Client: How does this starting minibinder sit on its target, the Ssb-like OB fold domain of a single-stranded DNA binding protein from Nitrososphaerota?

Target: MFNRIKLSEAEIPISQVQNQRNKINTRGTLKSKGEVRNVNMRAGGTIDVCDAVLSDDSGEIKLTLWGEDIAKVKEGDTIVIKNGYTNSFKGEVSLTKGKFGEMTVNP

Starting design: DKEYEEFQVLVEEILSLLFEVKELLKKLKKADKKEKKKILKKLRKLRRRIKRYFKIAKKEGFEDFNQFLYEEADDLIDEFDELQ

Backbone model:
């Protein structure tokens, strides 16, 4: 009874996230959390960004966290993303909750 | 990497503008005539800002980074244009 997928919620395993651009529903464990960086916005001001690693039995993916979401999570947490999106930079895919999505911690 | 950070910020800023447009379009559906006029004025300003950011993305070579953002922006701009 391992590696079950909850099809009723339309969640996909993390190994499949890289194949989809938006409307991503997935969950995993926060395996690691990188350094927080304070970056300048073109619109003015600054914002914090942090790249983390989200994993399940199928694989891992980079998770980009912005602003107040950074402090909401720690290594070992269960993270659920609804309506997330991916972007790609030099072939490396990253998952983000984005403004349109939702993140739930330890549901 | 500085280029990676610039990419991350640009995508996040575009997404934030698209989110604001989407929220204003929701309000427009429920707005009376007076409030609708105010919302349309804000939407026109946001459309110009979004177009400018996509020009920046193209100039810096980030244009193929996320087809979703282009499709979402086109859909929202088309919806706005139909309401004018």

Consultant: Its first helix lies across the target's strands. Near one end, binder Tyr4 and Phe7 pack against target Phe89. Midway, binder Gln8 and Glu12 meet target Trp66, while binder Glu13 hydrogen-bonds to the backbone of target Arg42 and Ala43. Farther along, binder Leu15, Leu18, Phe19 and Lys22 gather around target Phe100, and Phe68 on the third helix touches target Asn22 and Tyr85. Every structure here, like every verdict on binding, is computed rather than measured.

Client: What does F7M/L18Y do?

Consultant: It comes out behind in the prediction. Binder Met7 still meets target Asn87 and Phe89, and binder Tyr18 still meets target Phe100, but the binder's Tyr4 loses its hydrogen bond to target Lys62. A flexible methionine may support that corner less well than a ring. The starting design remains the parent sequence.

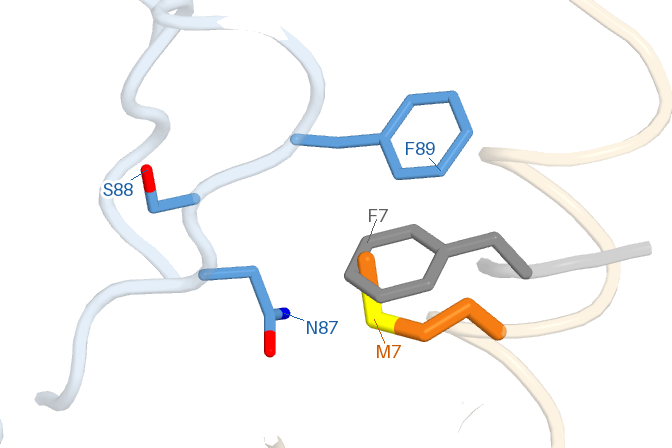
F7M beside target Asn87, Ser88 and Phe89, with the old side chain gray, the new one orange and target residues blue. These views use one predicted model apiece and draw its polar contacts as dashes; some don't hold up in repeat predictions, and the text doesn't count them.

Client: And E3V/Y4T/E13L/L15Q?

Consultant: Predicted binding is far weaker, and the candidate is dropped. The model finds no reliable placement for it. The replaced residues supply a salt bridge to target Lys90, several hydrogen bonds and packing at both ends of the site, so the cause could lie with any of them.

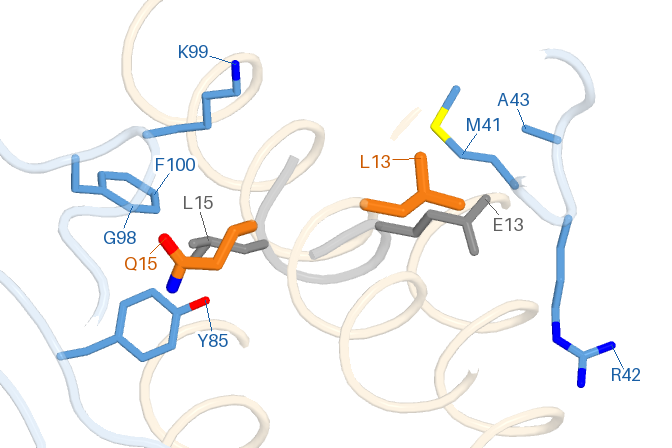
L15Q and E13L near target Met41, Arg42, Tyr85 and Phe100.

Client: How does Y4W/F7Y fare?

Consultant: Predicted affinity increases, making this the parent sequence. Binder Trp4 gives up tyrosine's hydrogen bonds to target Asp51 and Lys62, but spreads over target Asn87, Phe89 and Glu92 through Ser94. Binder Tyr7 keeps the old ring's packing and adds a hydroxyl. Either substitution could be responsible.

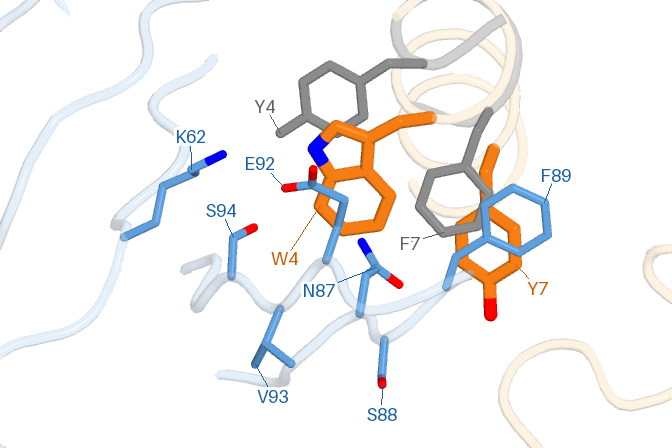
Y4W and F7Y among target Lys62, Asn87, Phe89 and Glu92.

Client: What about L15D/F68Y?

Consultant: Predicted binding is about level, so neither is kept. Binder Asp15 trades leucine's packing on target Tyr85 and Phe100 for a hydrogen bond to the backbone of target Lys99, perhaps an even exchange. Binder Tyr68 touches the same residues as phenylalanine.

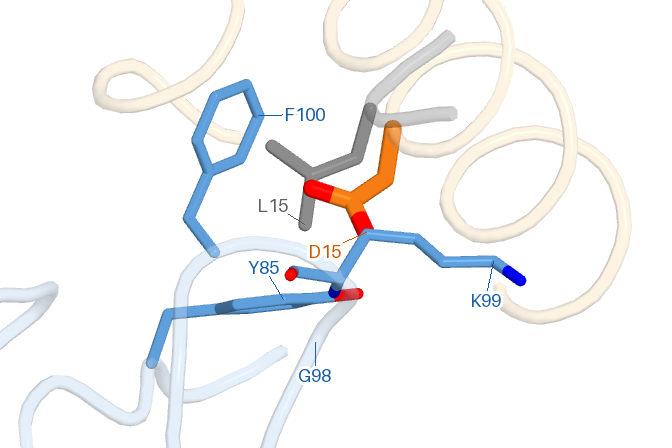
L15D beside target Tyr85, Gly98, Lys99 and Phe100.

Client: And K2P/V9L/L15D?

Consultant: This candidate comes out ahead in the prediction and becomes the parent sequence. The longer binder Leu9 reaches target Val39 as well as Met41 and Trp66, plausibly filling that hydrophobic patch better. Binder Asp15 again bonds to the backbone of target Lys99, while Pro2 makes no lasting contact. None can be credited alone.

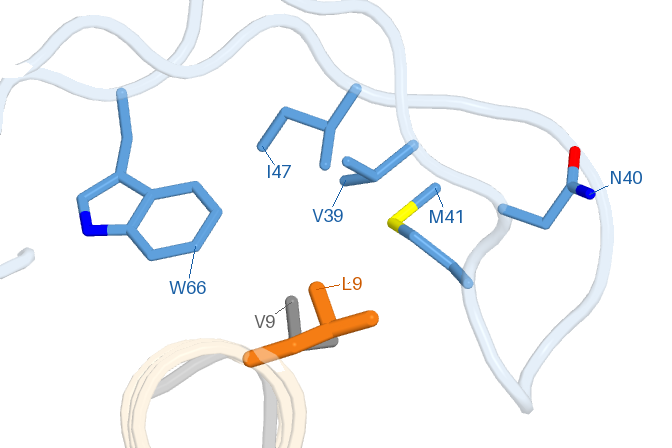
V9L near target Val39, Met41, Ile47 and Trp66.

Client: What happens with E3D/L18K/K22Q/E72M?

Consultant: Predicted affinity decreases, and the parent sequence stays. Binder Asp3 keeps the salt bridge to target Lys90 but, being shorter, no longer packs on target Phe89. Binder Lys18 and Gln22 still touch target Phe100, whereas Met72 loses that contact. Thinner packing on both rings may explain the decline.

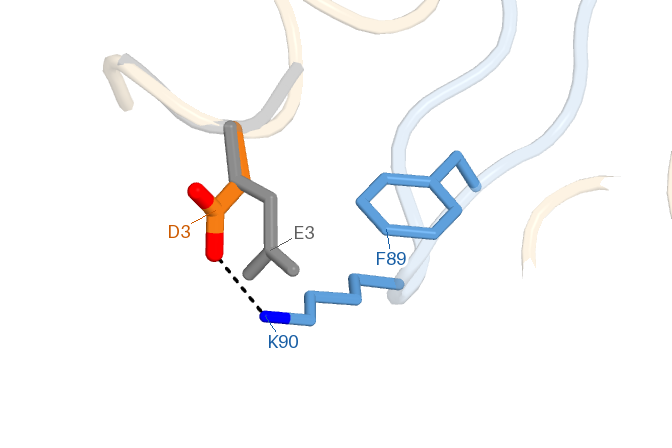
E3D beside target Phe89 and Lys90.

Client: How about W4Y/F19H?

Consultant: The pair is predicted to diminish binding and is set aside. Binder Tyr4 recovers its hydrogen bonds to target Asp51 and Lys62 but covers less surface. Binder His19 still meets target Lys99 and Phe100, though its more polar ring may suit them less well.

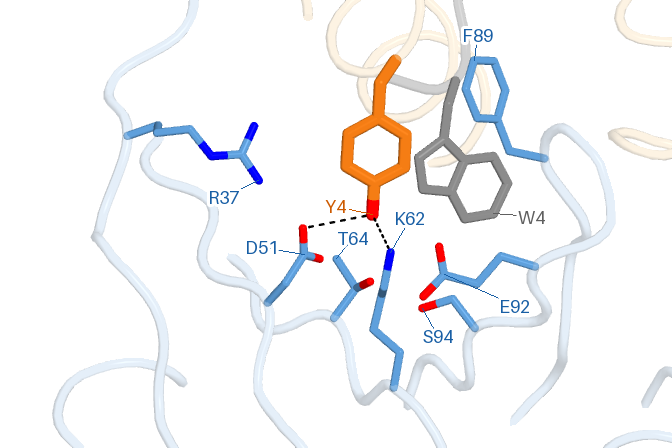
W4Y among target Asp51, Lys62, Phe89 and Glu92.

Client: And V11Q/F68E?

Consultant: Predicted binding is weaker, so the parent sequence stands. Binder Val11 and Phe68 both pack on target Tyr85, and neither replacement does. Gln11 keeps only target Asn87, and Glu68 just grazes target Asn22. That tyrosine ring probably prefers nonpolar cover from these positions.

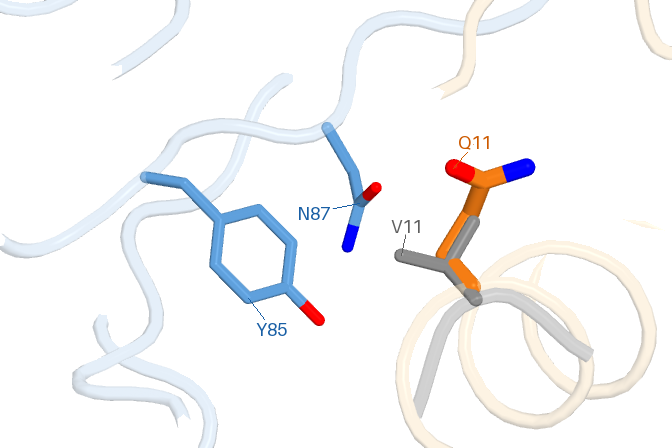
V11Q beside target Tyr85 and Asn87.

Client: What does F19L/F68L give?

Consultant: It comes out behind in the prediction and is not kept. Binder Leu19 retains target Lys99 and Phe100, but binder Leu68 leaves target Tyr85 and rests on Arg21 and Asn22. Hydrophobicity alone seems insufficient, and a broad ring may matter at one or both positions.

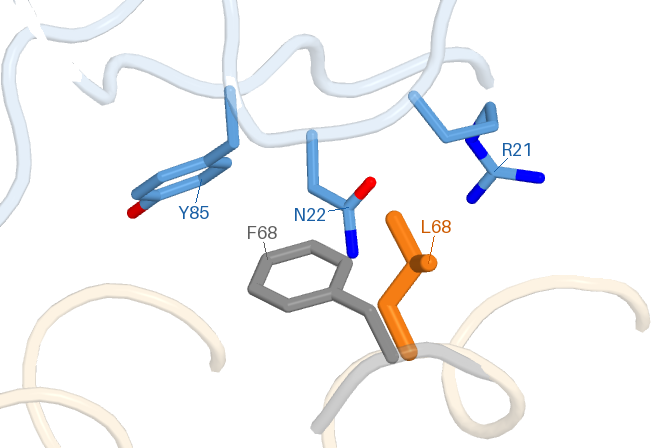
F68L near target Arg21, Asn22 and Tyr85.

Client: What of W4Y/E12F/K22Y/I77F?

Consultant: Predicted binding is stronger, and this becomes the parent sequence. Where glutamate packs only on target Trp66, binder Phe12 also reaches target Ile47 and Lys99, a plausible hydrophobic gain. Binder Tyr22 puts a ring against target Phe100, Tyr4 regains its bonds to target Asp51 and Lys62, and Phe77 stays off the interface. Since W4Y also appears in a losing candidate, its own effect is unclear.

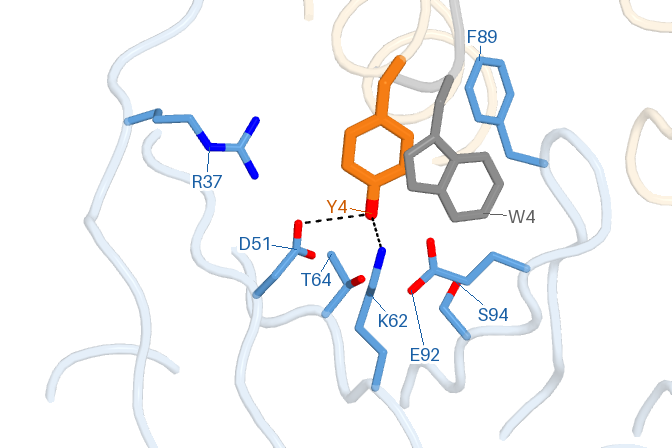
W4Y among target Arg37, Asp51, Lys62 and Phe89.

Client: And V11F/E13R/D15G?

Consultant: Predicted affinity decreases sharply, ruling it out. Binder Arg13 loses glutamate's hydrogen bonds to the backbone of target Arg42 and Ala43, and brings positive charge near that arginine. Binder Gly15 has no side chain to bond with target Tyr85 or Lys99. Binder Phe11 keeps valine's partners, so the lost polar anchors are the likelier cause.

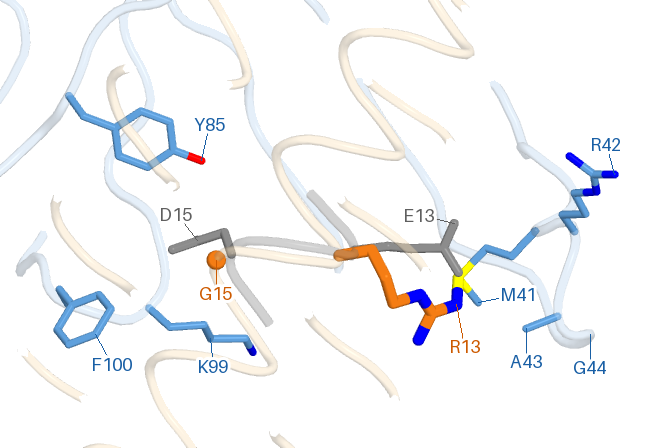
E13R and D15G near target Arg42, Ala43, Tyr85 and Lys99.

Client: How does S16A/F19G turn out?

Consultant: These substitutions are predicted to diminish binding and are discarded. Binder Ala16 lets go of target Lys99, and Gly19 only brushes target Lys99 and Phe100. Removing the ring leaves that loop less covered, and glycine may also loosen the helix.

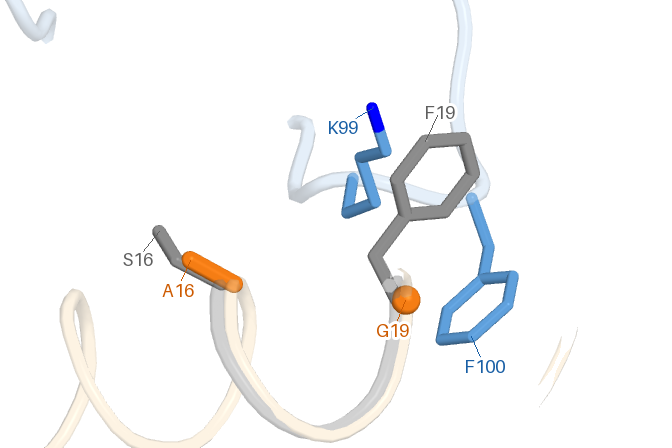
F19G and S16A beside target Lys99 and Phe100.

Client: What about Q8R/D64N/F68Y?

Consultant: Predicted affinity barely moves, and the parent sequence stays. Binder Gln8 hydrogen-bonds to both target Arg37 and Asp51. Arg8 forms a salt bridge with the aspartate but sits close to the like-charged arginine, and the effects may cancel. Binder Asn64 loses a faint touch on target Ser88, and Tyr68 keeps phenylalanine's partners.

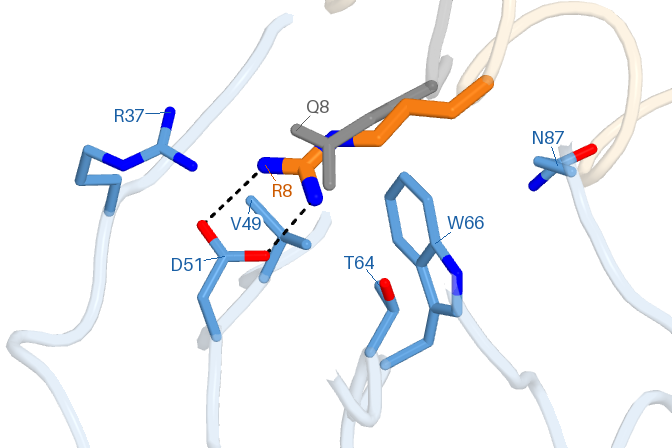
Q8R among target Arg37, Asp51 and Trp66.

Client: And E13D/D15S/Q67D?

Consultant: It comes out far behind in the prediction and is dropped. The shorter binder Asp13 still bonds to the backbone of target Arg42, but loses Ala43 and the packing on Met41. Binder Ser15 loses aspartate's hydrogen bonds, and Asp67 scarcely reaches target Arg21. Side-chain reach appears to matter as well as charge.

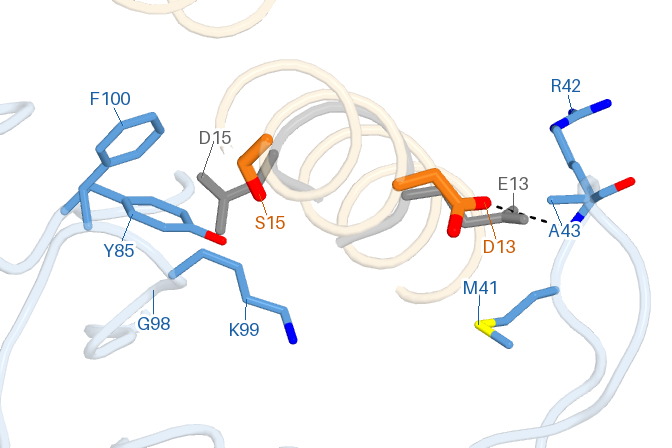
D15S and E13D near target Met41, Arg42, Tyr85 and Lys99.

Client: What does Y4P/F12A do?

Consultant: Predicted binding is essentially unchanged, so it is not adopted. Binder Pro4 packs on target Phe89 and Glu92 without tyrosine's hydrogen bonds, and Ala12 keeps only target Trp66. New contacts appear, including a backbone hydrogen bond between binder Pro2 and target Lys90, but they hardly explain why losing two rings costs so little.

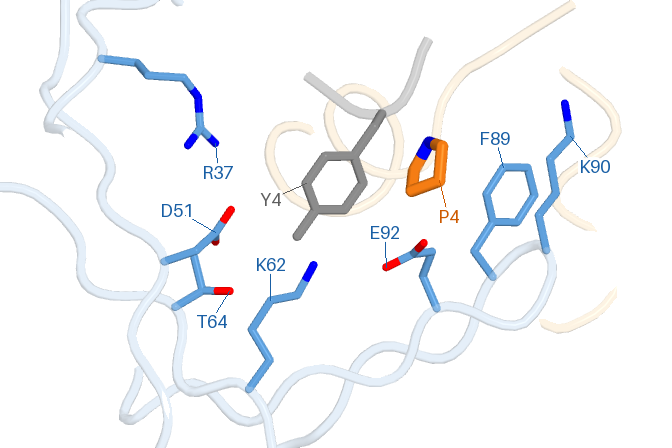
Y4P near target Asp51, Phe89, Lys90 and Glu92.

Client: How about F68Y/E72L?

Consultant: The pair is predicted to boost binding and becomes the parent sequence. Binder Tyr68 stays on target Asn22 and Tyr85, while Leu72 replaces a charged side chain with a hydrophobic one against target Phe100. F68Y also appears in two level candidates, which hints that leucine matters more, though nothing isolates it.

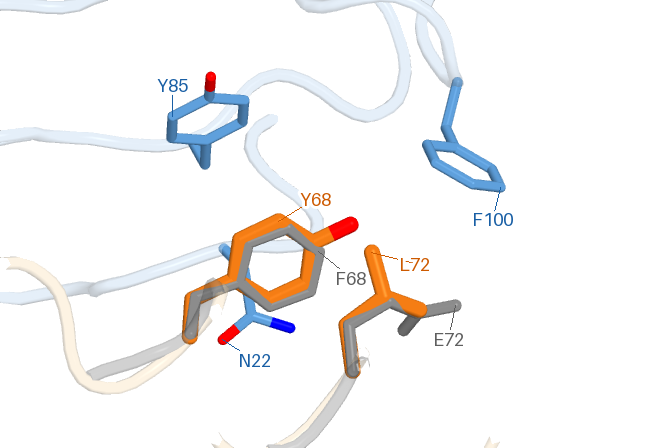
F68Y and E72L beside target Asn22, Tyr85 and Phe100.

Client: And E5L/E6L/Y53E/F62H?

Consultant: Predicted affinity holds roughly steady, and the parent sequence is retained. Binder Leu5 and Leu6 forfeit salt bridges to target Arg37 and Arg42, respectively. Binder Glu53 and Glu13 now pair with target Arg42, which may compensate. Binder His62 keeps the contact with target Phe89.

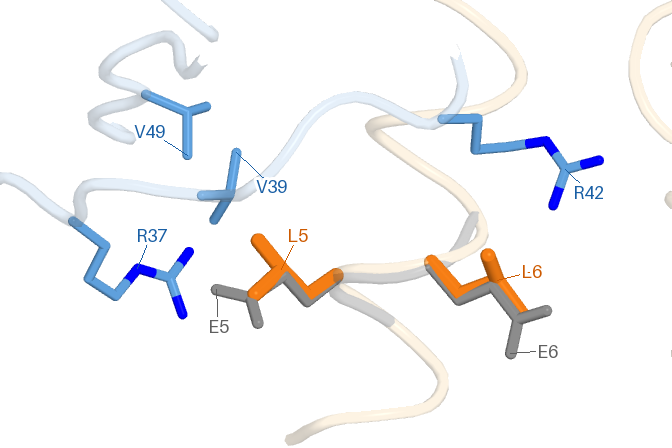
E5L and E6L near target Arg37, Val39 and Arg42.

Client: What happens with E6T/D15V?

Consultant: Predicted binding is weaker, and neither is kept. Binder Thr6 loses the salt bridge to target Arg42, with no replacement. Binder Val15 packs on target Tyr85, Lys99 and Phe100, but its side chain cannot make aspartate's hydrogen bonds. Either polar loss could contribute.

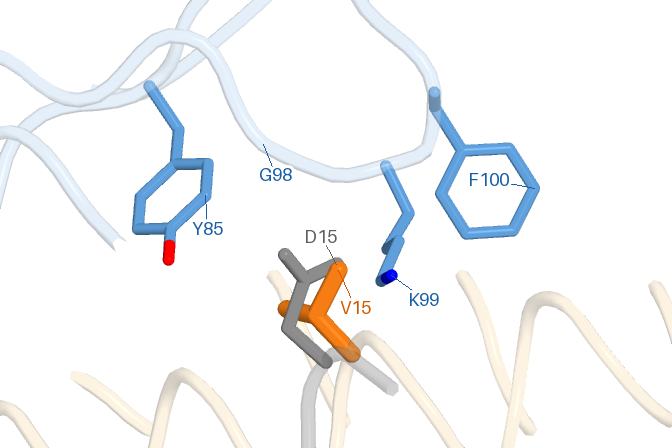
D15V beside target Tyr85, Gly98, Lys99 and Phe100.

Client: And E6D/V11F/L18I/L72I?

Consultant: Predicted affinity decreases, leaving the parent sequence in place. Binder Asp6 seems too short to reach target Arg42. Binder Phe11 makes only glancing contact with target Tyr85 and Asn87, suggesting a poorer fit than valine. Binder Ile18 and Ile72 both pack on target Phe100.

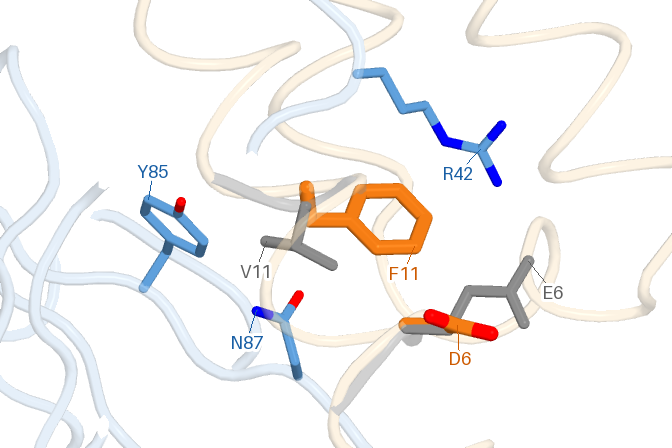
V11F and E6D near target Arg42, Tyr85 and Asn87.

Client: Which design is best overall?

Consultant: The one produced by F68Y/E72L. It carries K2P/F7Y/V9L/E12F/L15D/K22Y/F68Y/E72L/I77F relative to the start, and its predicted binding is far stronger, with a confidently modelled interface.

Final design: DPEYEEYQLLVFEIDSLLFEVYELLKKLKKADKKEKKKILKKLRKLRRRIKRYFKIAKKEGFEDFNQYLYELADDLFDEFDELQ

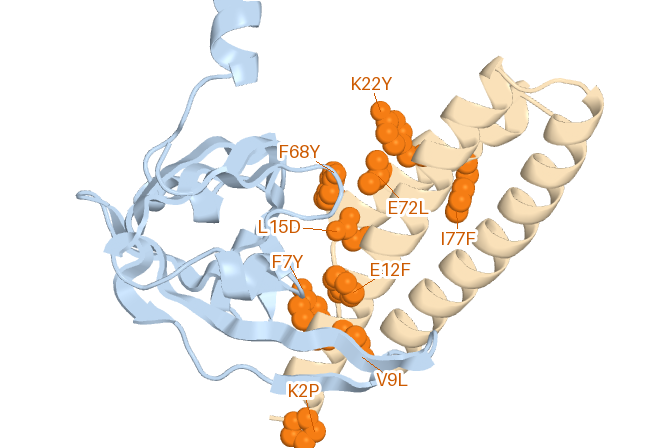
The whole final complex, with the target pale blue, the binder pale orange and side chains that differ from the start as orange spheres.

Client: What does this target want from a binder?

Consultant: The predictions favor polar anchors set among hydrophobic packing along one helix, although grouped substitutions make each preference an inference. Binder Glu13 holds the backbone of target Arg42 and Ala43, and binder Asp15 bonds to target Tyr85 and the Lys99 backbone. Every candidate changing both positions falls far behind in the prediction, although leucine is also workable at 15. Target Arg42 appears to welcome another glutamate, at binder position 6 or 53.

For packing, the predictions favor binder Phe19, Tyr22 and Leu72 around target Phe100, compact Val11 and an aromatic residue at 68 against target Tyr85, Leu9 on target Met41, and Tyr7 beside target Phe89. Binder Phe12 fits against target Ile47 and Trp66, but positions 4 and 12 look tolerant, since proline and alanine together leave predicted binding level.

The changes to avoid are shortening Glu13 or reversing its charge, putting glycine, serine or valine at 15, replacing Phe19 with something smaller or more polar, making position 11 bulky or polar, and removing the ring at 68.